# Recognition of a glycine cleavage H protein by a minibinder

A lysine at the tip of a hairpin turn is the signature of glycine cleavage system H protein, where it carries the lipoyl cofactor. The target here is the H protein of Clavibacter sepedonicus.

Target sequence: MTDQTSLQYTAEHEWVLIDGDVATVGITSYAADKLGDVVFVELPAVGDELAGGSVVGEIESTKSVGELFAPIDGTVTEVNDDVVASPDLVNSDPFGAGWLVKVRFEALPTLLSHDEYVALVGE

The binder has 68 residues, arranged as a short N-terminal strand and three helices.

Starting sequence: LRFYSKEERRALYPRAEALSRELTEDIRSLEEARRRFRRLIRAAKDEEELRLLAKAYRIFRRRWIANQ

Predicted complex (target, then binder):
């Protein structure tokens, strides 16, 4: 179980867990709640090169669609097949089993702390 | 996430699918597709073209992976 206070965040409601040169990426509970019941997740493929700030995937719910932004430049090393098979994990465990991709990166961009993100969303 | 309506996505999908087929009819590997779409996306002149190309790539990628 990932501690939310130890994560970094984007203003686009993605969370990032940094471990060495690998970033694990998911969406926050705020984003999952705004989407509603997630029914489909489209992720990049292992080996895809991502540019920070670009759209790299898509999350669809019963009521809306969210375009997923890459929080960081890098190469996708892993995708969460469990979330593709069971999209509701994004709602039930967004910070744990609902993780989306792992990205190997060289440069860490400026990201938000948990406190900064909470201030942004008013939580 | 950038949130958008299902109506908006419904309008985008047919255009993206057609573009995906057009841009990948001669593609023989996923790596070739990645290079082509990365080049096209970097050259996109506005947000609409960028969104269209990105969706076209994702449609191709999904189909490619499903056929492996």
């Amino acid at each position: 179980m990932t501690d939310q206070t130890s994560l970094q965040y984007t203003a686009e409601h993605e969370w990032v867990l940094i471990d060495g040169d690998v970033a694990t990426v998911g969406i926050t509970s705020y984003a999952a709640d705004k989407l509603g019941d997630v029914v489909f997740v489209e992720l990049p493929a292992v080996g895809d090169e991502l540019a920070g700030g670009s759209v790299v995937g898509e999350i669809e719910s019963t009521k809306s669609v969210g375009e997923l932004f890459a929080p960081i430049d890098g190469t996708v090393t892993e995708v969460n097949d469990d979330v593709v098979a069971s999209p509701d994990l994004v709602n039930s465990d967004p910070f744990g089993a609902g993780w989306l991709v792992k990205v190997r990166f060289e440069a860490l961009p400026t990201l938000l702390s948990h406190d900064e993100y909470v201030a942004l969303v008013g939580e | 996430l950038r949130f958008y309506s299902k109506e908006e996505r419904r309008a985008l999908y047919p255009r993206a699918e057609a573009l995906s087929r057009e841009l990948t009819e001669d593609i023989r590997s996923l790596e070739e597709a990645r290079r082509r779409f990365r080049r096209l996306i970097r050259a996109a002149k506005d947000e609409e073209e960028l969104r269209l190309l990105a969706k076209a790539y994702r449609i191709f990628r999904r189909r490619w992976i499903a056929n492996q």

The target's hairpin lysine, Lys63, lies at one end of a surface that mixes acidic side chains with valines, glycines and alanines. All structures described here, and every gain, loss or neutral effect, are computational estimates rather than measurements. Each design is made from and compared with the parent, the best design so far. The first parent cannot be placed reliably on the target.

## 1. L1H + R2K + R58L

With L1H + R2K + R58L, the design is a poorer predicted binder. Two edits alter the N-terminus, and the third removes a positive charge from helix 3. Neither this design nor its parent has a dependable binding geometry, so contacts cannot explain the difference. The starting sequence remains the parent.

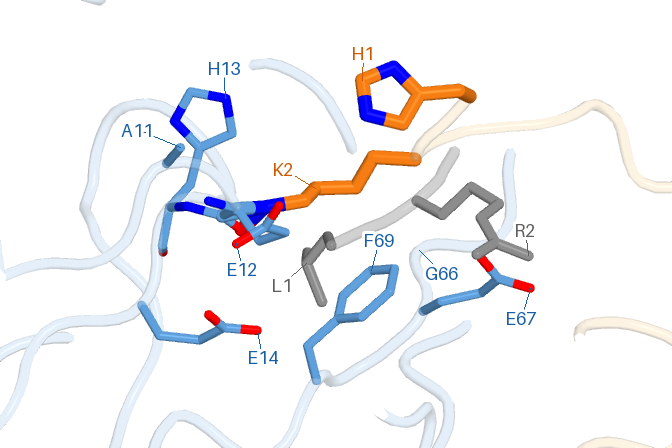
L1H and R2K near target Glu12, Glu14 and Glu67, with old side chains in gray, new ones in orange and target residues in blue. Here and below, any dashes link polar atoms that lie close in one sampled model; only those that persist from model to model count as bonds in the text.

## 2. L50N

L50N, in helix 3, is superior by the score and becomes the parent. A hydrophobic side chain gives way to an amide that can donate and accept hydrogen bonds. Binder Asn50 makes no consistent contact with the target in this model, however, which leaves the cause of the gain open.

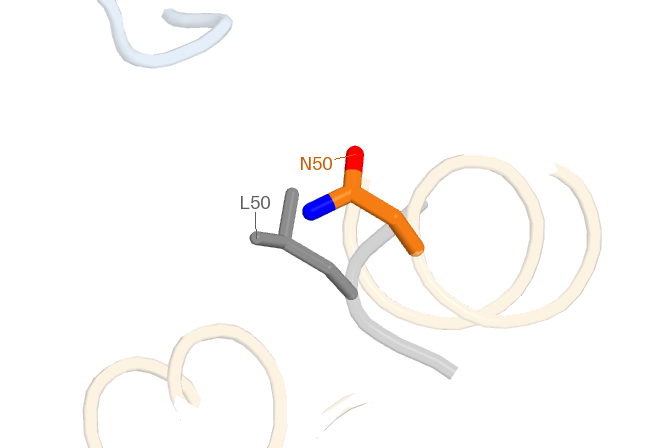
The L50N edit, with no target residue near enough to be drawn.

## 3. R38Y

R38Y, in helix 2, gives a better predicted binder and is carried forward. The arginine only grazes target Glu49 and Ala51, whereas the tyrosine rests against Glu49. A rigid ring may cover the glutamate's methylene groups better than a flexible chain does.

Elsewhere, binder Asn50 now meets target Ser54 and hydrogen-bonds to the Val55 backbone. Binder Lys6 gains a hydrogen bond to the backbone of target Thr62, while binder Leu1 leaves target Ile59.

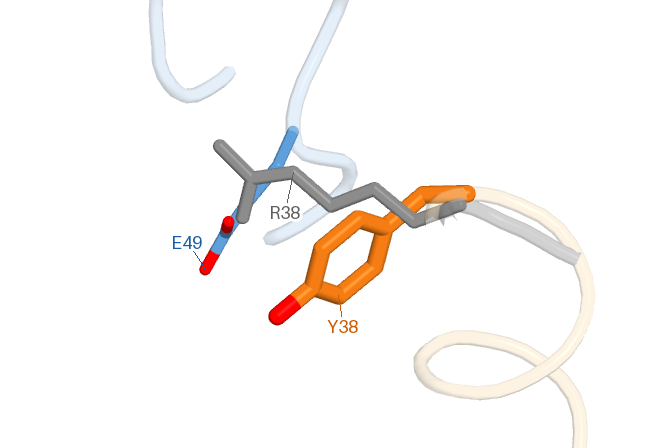
R38Y beside target Glu49, with the old binder superimposed on the new pose.

## 4. K6L + R34K + I41H + N50I

The combination K6L + R34K + I41H + N50I is predicted to bind far more weakly and is dropped. In the parent, Lys6 of helix 1 pairs with target Glu60 and hydrogen-bonds to the hairpin backbone, while Asn50 bonds to target Ser54 and Val55. In helix 2, Arg34 lies against target Gly47 and Asp48, and Ile41 brushes target Ser54.

The edited binder has no reliable placement. Leucine and isoleucine side chains cannot form hydrogen bonds, a plausible cause, although no single edit is isolated.

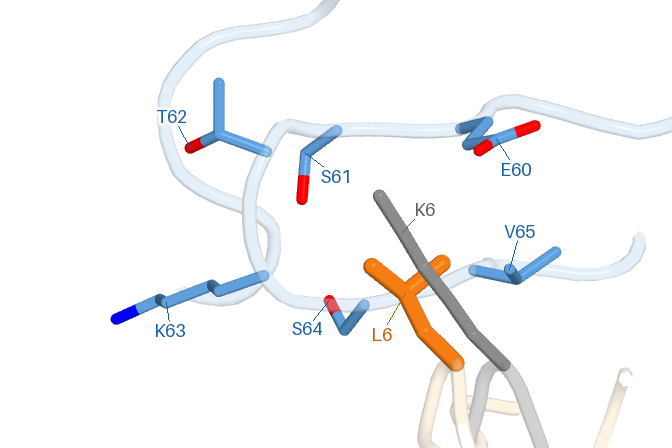
K6L beside the target segment from Glu60 to Val65.

## 5. F3Q

F3Q, in the binder's strand, leaves predicted binding about the same, and the parent stands. The phenylalanine lies against target Ala31, Lys34 and Leu35. Glutamine keeps the Leu35 contact and hydrogen-bonds to target Ser64 and the Lys34 backbone. Polar bonds appear to compensate for lost ring packing, though neighbouring contacts also shift.

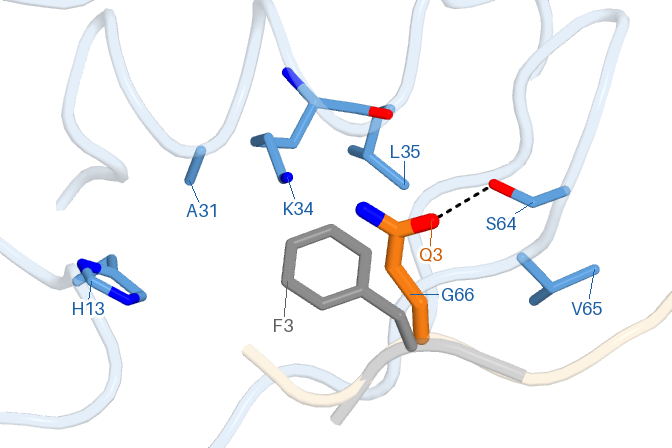
F3Q among target Ala31, Lys34, Leu35 and Ser64.

## 6. Y38R + N50R

Y38R + N50R is far inferior by the score and is not kept. The design gives up the tyrosine on target Glu49 and the asparagine on target Ser54 and Val55, and its position becomes uncertain. Arginine may be too long for the close approach that binder Asn50 makes, but either edit could contribute.

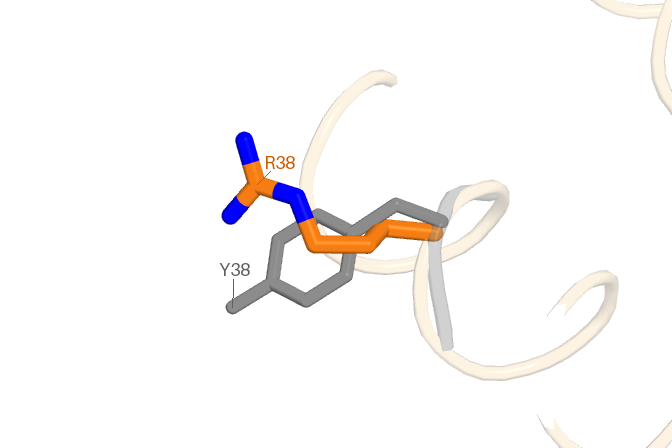
Y38R with the old binder superimposed on the new pose and no target residue within drawing distance.

## 7. R9Y + A54S

R9Y + A54S is predicted to bind far more tightly and becomes the parent. In helix 1, Arg9 forms salt bridges with target Glu58 and Glu60. Its tyrosine replacement hydrogen-bonds to Glu58 and lies across Glu58, Val65 and Glu67. In helix 3, the new serine keeps alanine's contact with target Val55 and adds a hydrogen bond to that residue's backbone.

Binder Lys6 also settles against target Lys63 and Ser64. Both new hydroxyl groups can find partners, but this design alone cannot divide the credit.

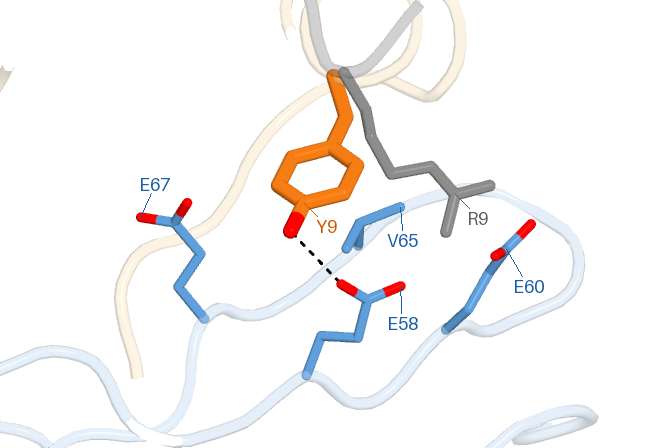
R9Y facing target Glu58, Glu60, Val65 and Glu67.

## 8. L12F + R28S + W64F

L12F + R28S + W64F yields a better predicted binder, and all three edits are retained. Position 12 in helix 1 only skims target Glu67 with either side chain, while loop position 28 and helix 3 position 64 have no lasting target contact.

The effect may be indirect. Binder Lys55 gains a salt bridge with target Glu42, and a hydrogen bond to target Glu67 passes from binder Tyr4 to Tyr9.

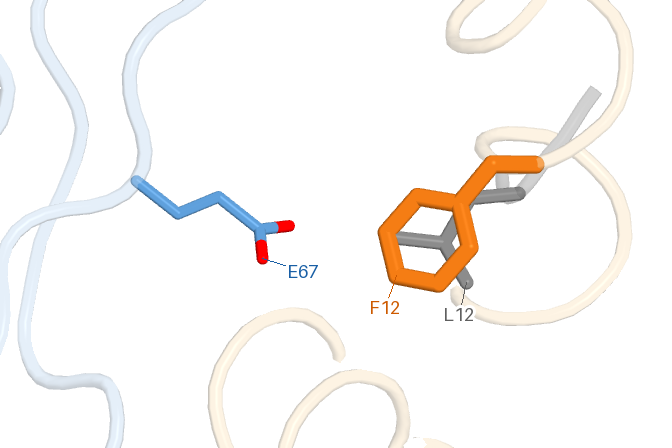
L12F near target Glu67.

## 9. Y9T

By the score, Y9T is about level with the parent, which keeps its tyrosine. Threonine still touches target Val65 but gives up the hydrogen bonds and packing with Glu58 and Glu67. Those contacts therefore seem dispensable here, and a small neutral side chain serves about as well as the ring.

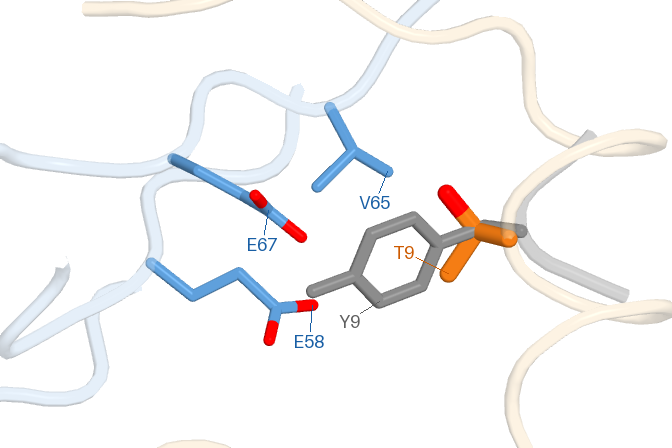
Y9T opposite target Glu58, Val65 and Glu67.

## 10. K6E + Y9R + R61Y

K6E + Y9R + R61Y makes a much poorer predicted binder and is discarded. Binder Glu6 loses the lysine's hold on the hairpin, plausibly through repulsion by target Glu60. Binder Arg9 returns to salt bridges with target Glu58 and Glu60. In helix 3, Tyr61 touches only target Ala45, where arginine also engages Leu43, Pro44 and Asp48. Any of these changes could contribute to the loss.

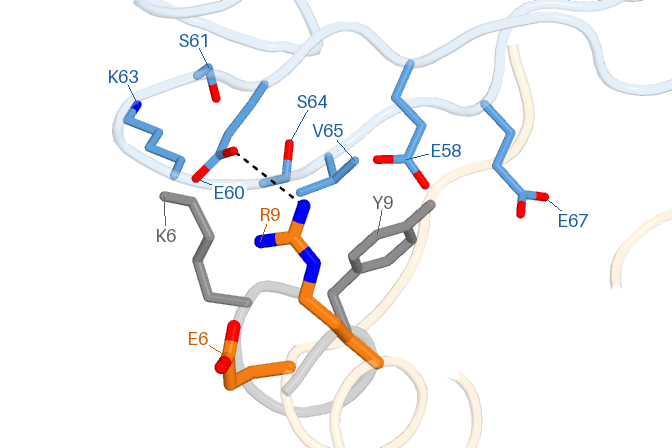
K6E and Y9R near target Glu58, Glu60, Lys63 and Val65.

## 11. F12L + E22R + N50L + S54A

Far weaker binding is predicted for F12L + E22R + N50L + S54A, so the parent is unchanged. No dependable complex emerges. The edits at binder positions 50 and 54 remove the side-chain groups that hydrogen-bond to the backbone of target Val55. They are the likelier causes, since positions 12 and 22 in helix 1 have little or no target contact, but indirect effects remain possible.

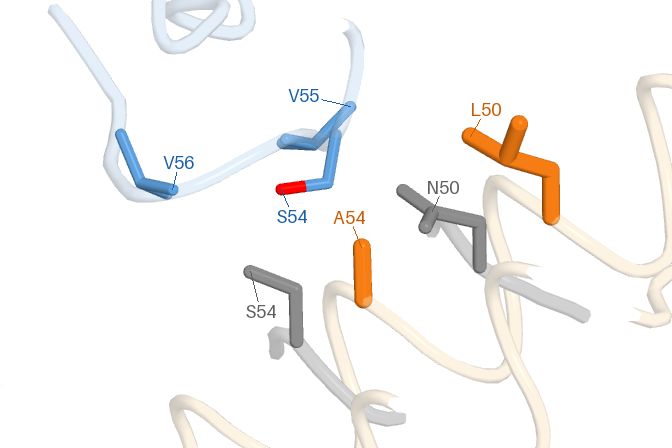
N50L and S54A alongside target Ser54, Val55 and Val56.

## 12. Y13L + E25A + D46N + L53Y

Y13L + E25A + D46N + L53Y is superior by the score and supplies the next parent. The edits fall in helix 1, two loops and helix 3, and none contacts the target consistently before or after. Binder Arg34 gains packing against target Asp48, while binder Tyr38 shifts from Asp48 to target Ala51. An adjustment within the helical bundle is possible, but the contacts do not establish a cause.

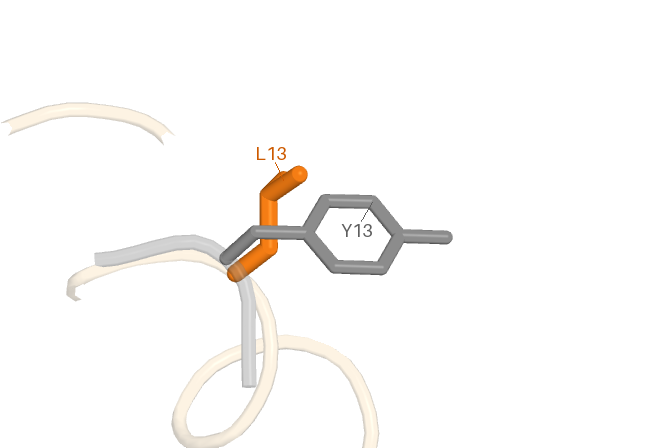
The Y13L edit, with no target residue close enough to show.

## 13. Y9R

On its own, Y9R is a far poorer predicted binder and is rejected. Arginine forms salt bridges with target Glu58 and Glu60 but lacks tyrosine's packing against Glu58, Val65 and Glu67. Binder Lys6 also loses contact with target Lys63 and Ser64.

Since threonine is tolerated in design 9, the missing ring is unlikely to be the whole explanation. Arginine may instead disturb the neighbouring Lys6, with which it would share target Glu60.

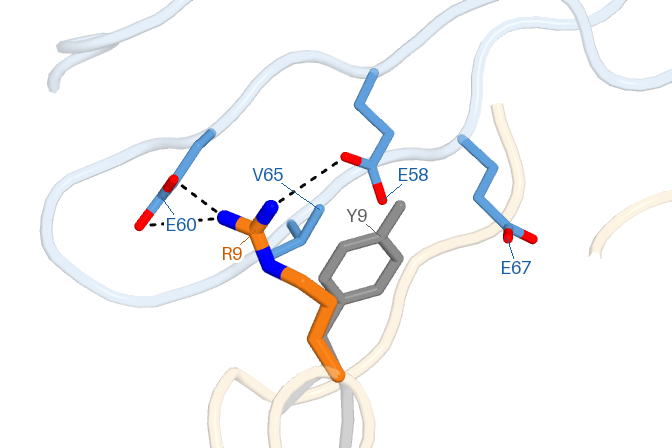
Y9R facing target Glu58, Glu60, Val65 and Glu67.

## 14. R61K

R61K is predicted to bind much more weakly, and arginine stays. Lysine preserves the salt bridge with target Asp48 but loses the hydrogen bond to the Leu43 backbone and the packing against Pro44 and Ala45. Farther away, binder Lys6 parts from target Glu60. Charge alone seems insufficient at position 61, where the broad guanidinium group of arginine can reach a carboxylate and a backbone carbonyl together.

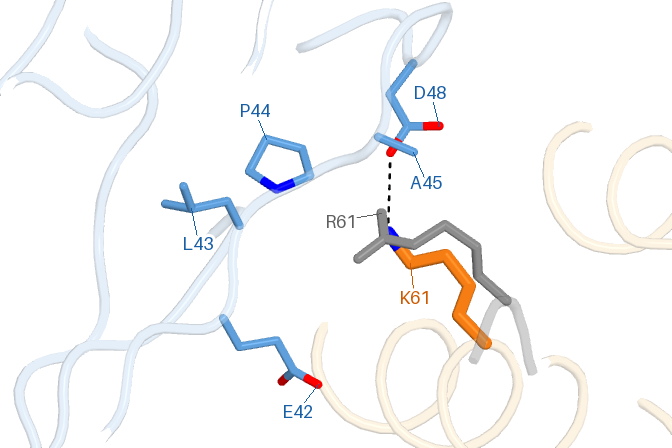
R61K beside target Leu43, Pro44, Ala45 and Asp48.

## 15. L19A + S28R + Y38R + Y53L

The design carrying L19A + S28R + Y38R + Y53L is inferior by the score and is set aside. Of these binder positions, only 38 has steady target contacts: arginine adds a salt bridge with target Glu49 but loses Ala51. Binder Arg42 also leaves target Ala51. The other edits, in helix 1, a loop and helix 3, could act through the fold.

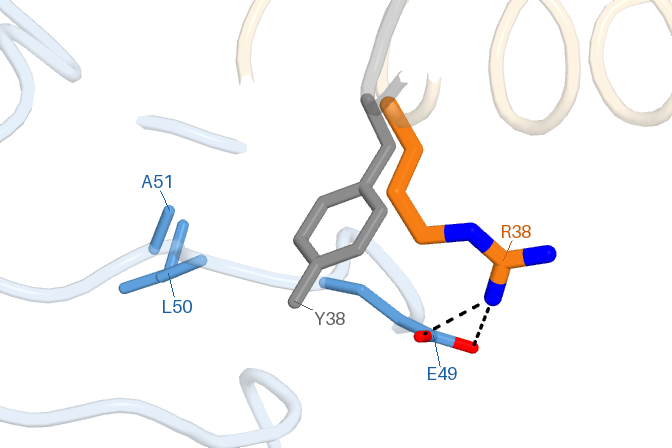
Y38R near target Glu49, Leu50 and Ala51.

## 16. Y9H + R34N + R61A

Y9H + R34N + R61A produces a much poorer predicted binder, and the parent is retained. Binder His9 keeps a hydrogen bond to target Glu58 and contact with Val65. Binder Asn34 reaches the backbone of target Glu49 in place of Val46, and Ala61 has no steady partner. Target Asp48 thus loses its salt bridges to both arginines. Design 14 suggests that removing Arg61 accounts for at least part of the decline.

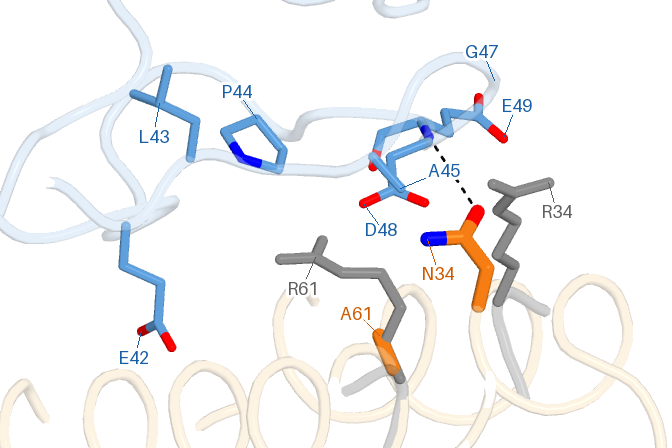
R34N and R61A around target Leu43, Pro44, Ala45, Asp48 and Glu49.

## 17. Y38R

Y38R alone is predicted to bind more weakly, so tyrosine remains. As in design 15, arginine forms a salt bridge with target Glu49 and gives up Ala51, while binder Arg34 loses its packing against target Asp48. Together with design 3, this suggests that an aromatic surface suits the patch better than an added ion pair, which must compete with water.

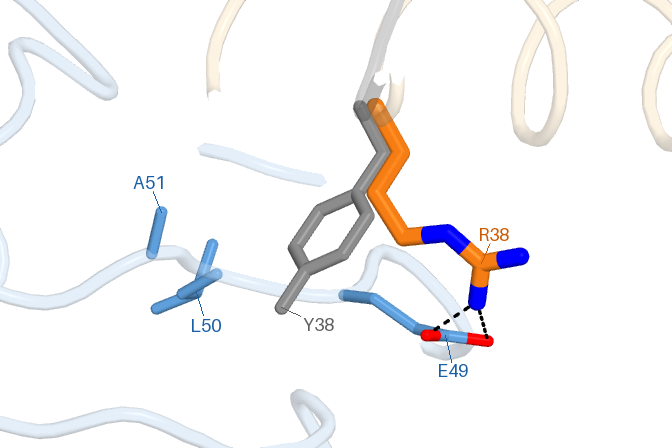
The single edit Y38R beside target Glu49, Leu50 and Ala51.

## 18. R34N + K55R

By the score, R34N + K55R is far inferior, and neither edit is adopted. In helix 3, Arg55 keeps lysine's salt bridges with target Glu42 and Glu58. Binder Asn34 bonds to the backbone of target Glu49 but loses arginine's contacts with Val46, Gly47 and Asp48. The shorter, uncharged residue at 34 is the more evident liability, although the two edits are not separated.

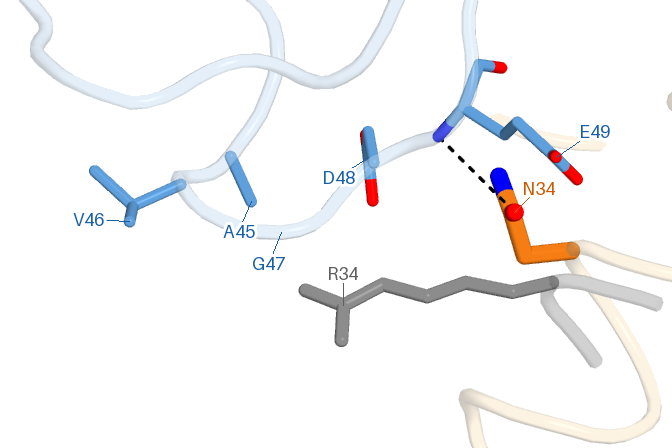
R34N against the target segment from Ala45 to Glu49.

## 19. R58M

R58M, in helix 3, is a far poorer predicted binder and is not carried forward. Methionine still covers target Val56 and Gly57 and touches Glu58, but it cannot form arginine's salt bridges with Glu42 and Glu58. Binder Tyr9 and Tyr38 also lose some packing. A long side chain between these carboxylates apparently needs a positive charge as well.

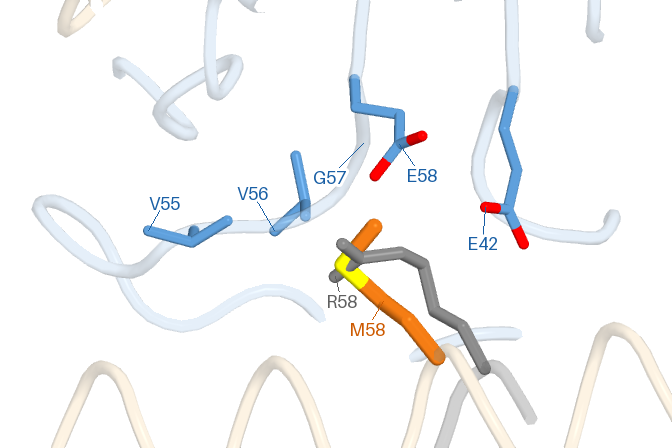
R58M among target Glu42, Val56, Gly57 and Glu58.

## The resulting binder

Design 12 is the best overall, a far better predicted binder than the start, with a confidently modelled interface. It accumulates the edits of designs 2, 3, 7, 8 and 12.

Final sequence: LRFYSKEEYRAFLPRAEALSRELTADISSLEEARRRFYRLIRAAKNEEENRLYSKAYRIFRRRFIANQ

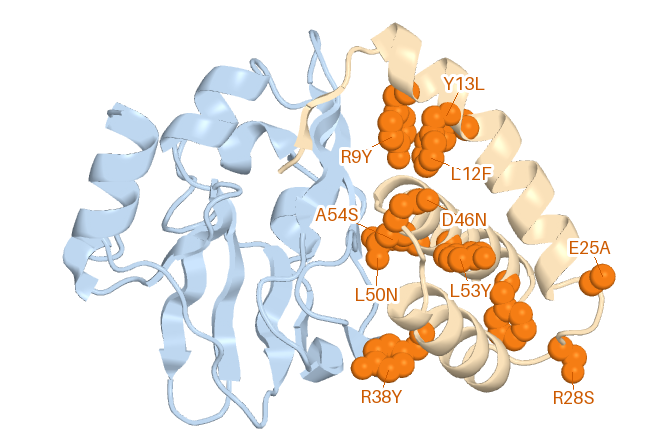
The whole final complex, with the target in pale blue, the binder in pale orange and side chains that differ from the start as orange spheres.

## What this target wants from a binder

The predictions favor positive charge at particular positions. The clearest are binder Arg58, between target Glu42 and Glu58, and binder Arg61, spanning target Asp48 and the Leu43 backbone. Binder Arg34 at target Asp48 and binder Lys6 at the hairpin also appear valuable, though that evidence comes from combined edits.

Elsewhere they favor neutral side chains: tyrosine at binder position 38 over target Glu49 and Ala51, and tyrosine or threonine at position 9 over target Val65. Short polar residues, binder Asn50 and probably Ser54, suit the backbone of target Val55. The binder's strand pairs with the backbone of target Val65 and Glu67, and it accepts phenylalanine or glutamine at position 3.

The models argue against arginine at binder positions 9 and 38, methionine at 58 and lysine at 61, and less directly against hydrophobic residues at 50. On this acidic surface, an added salt bridge can accompany weaker predicted binding, so charge is best placed where the side chain also packs well or bonds to the target's backbone.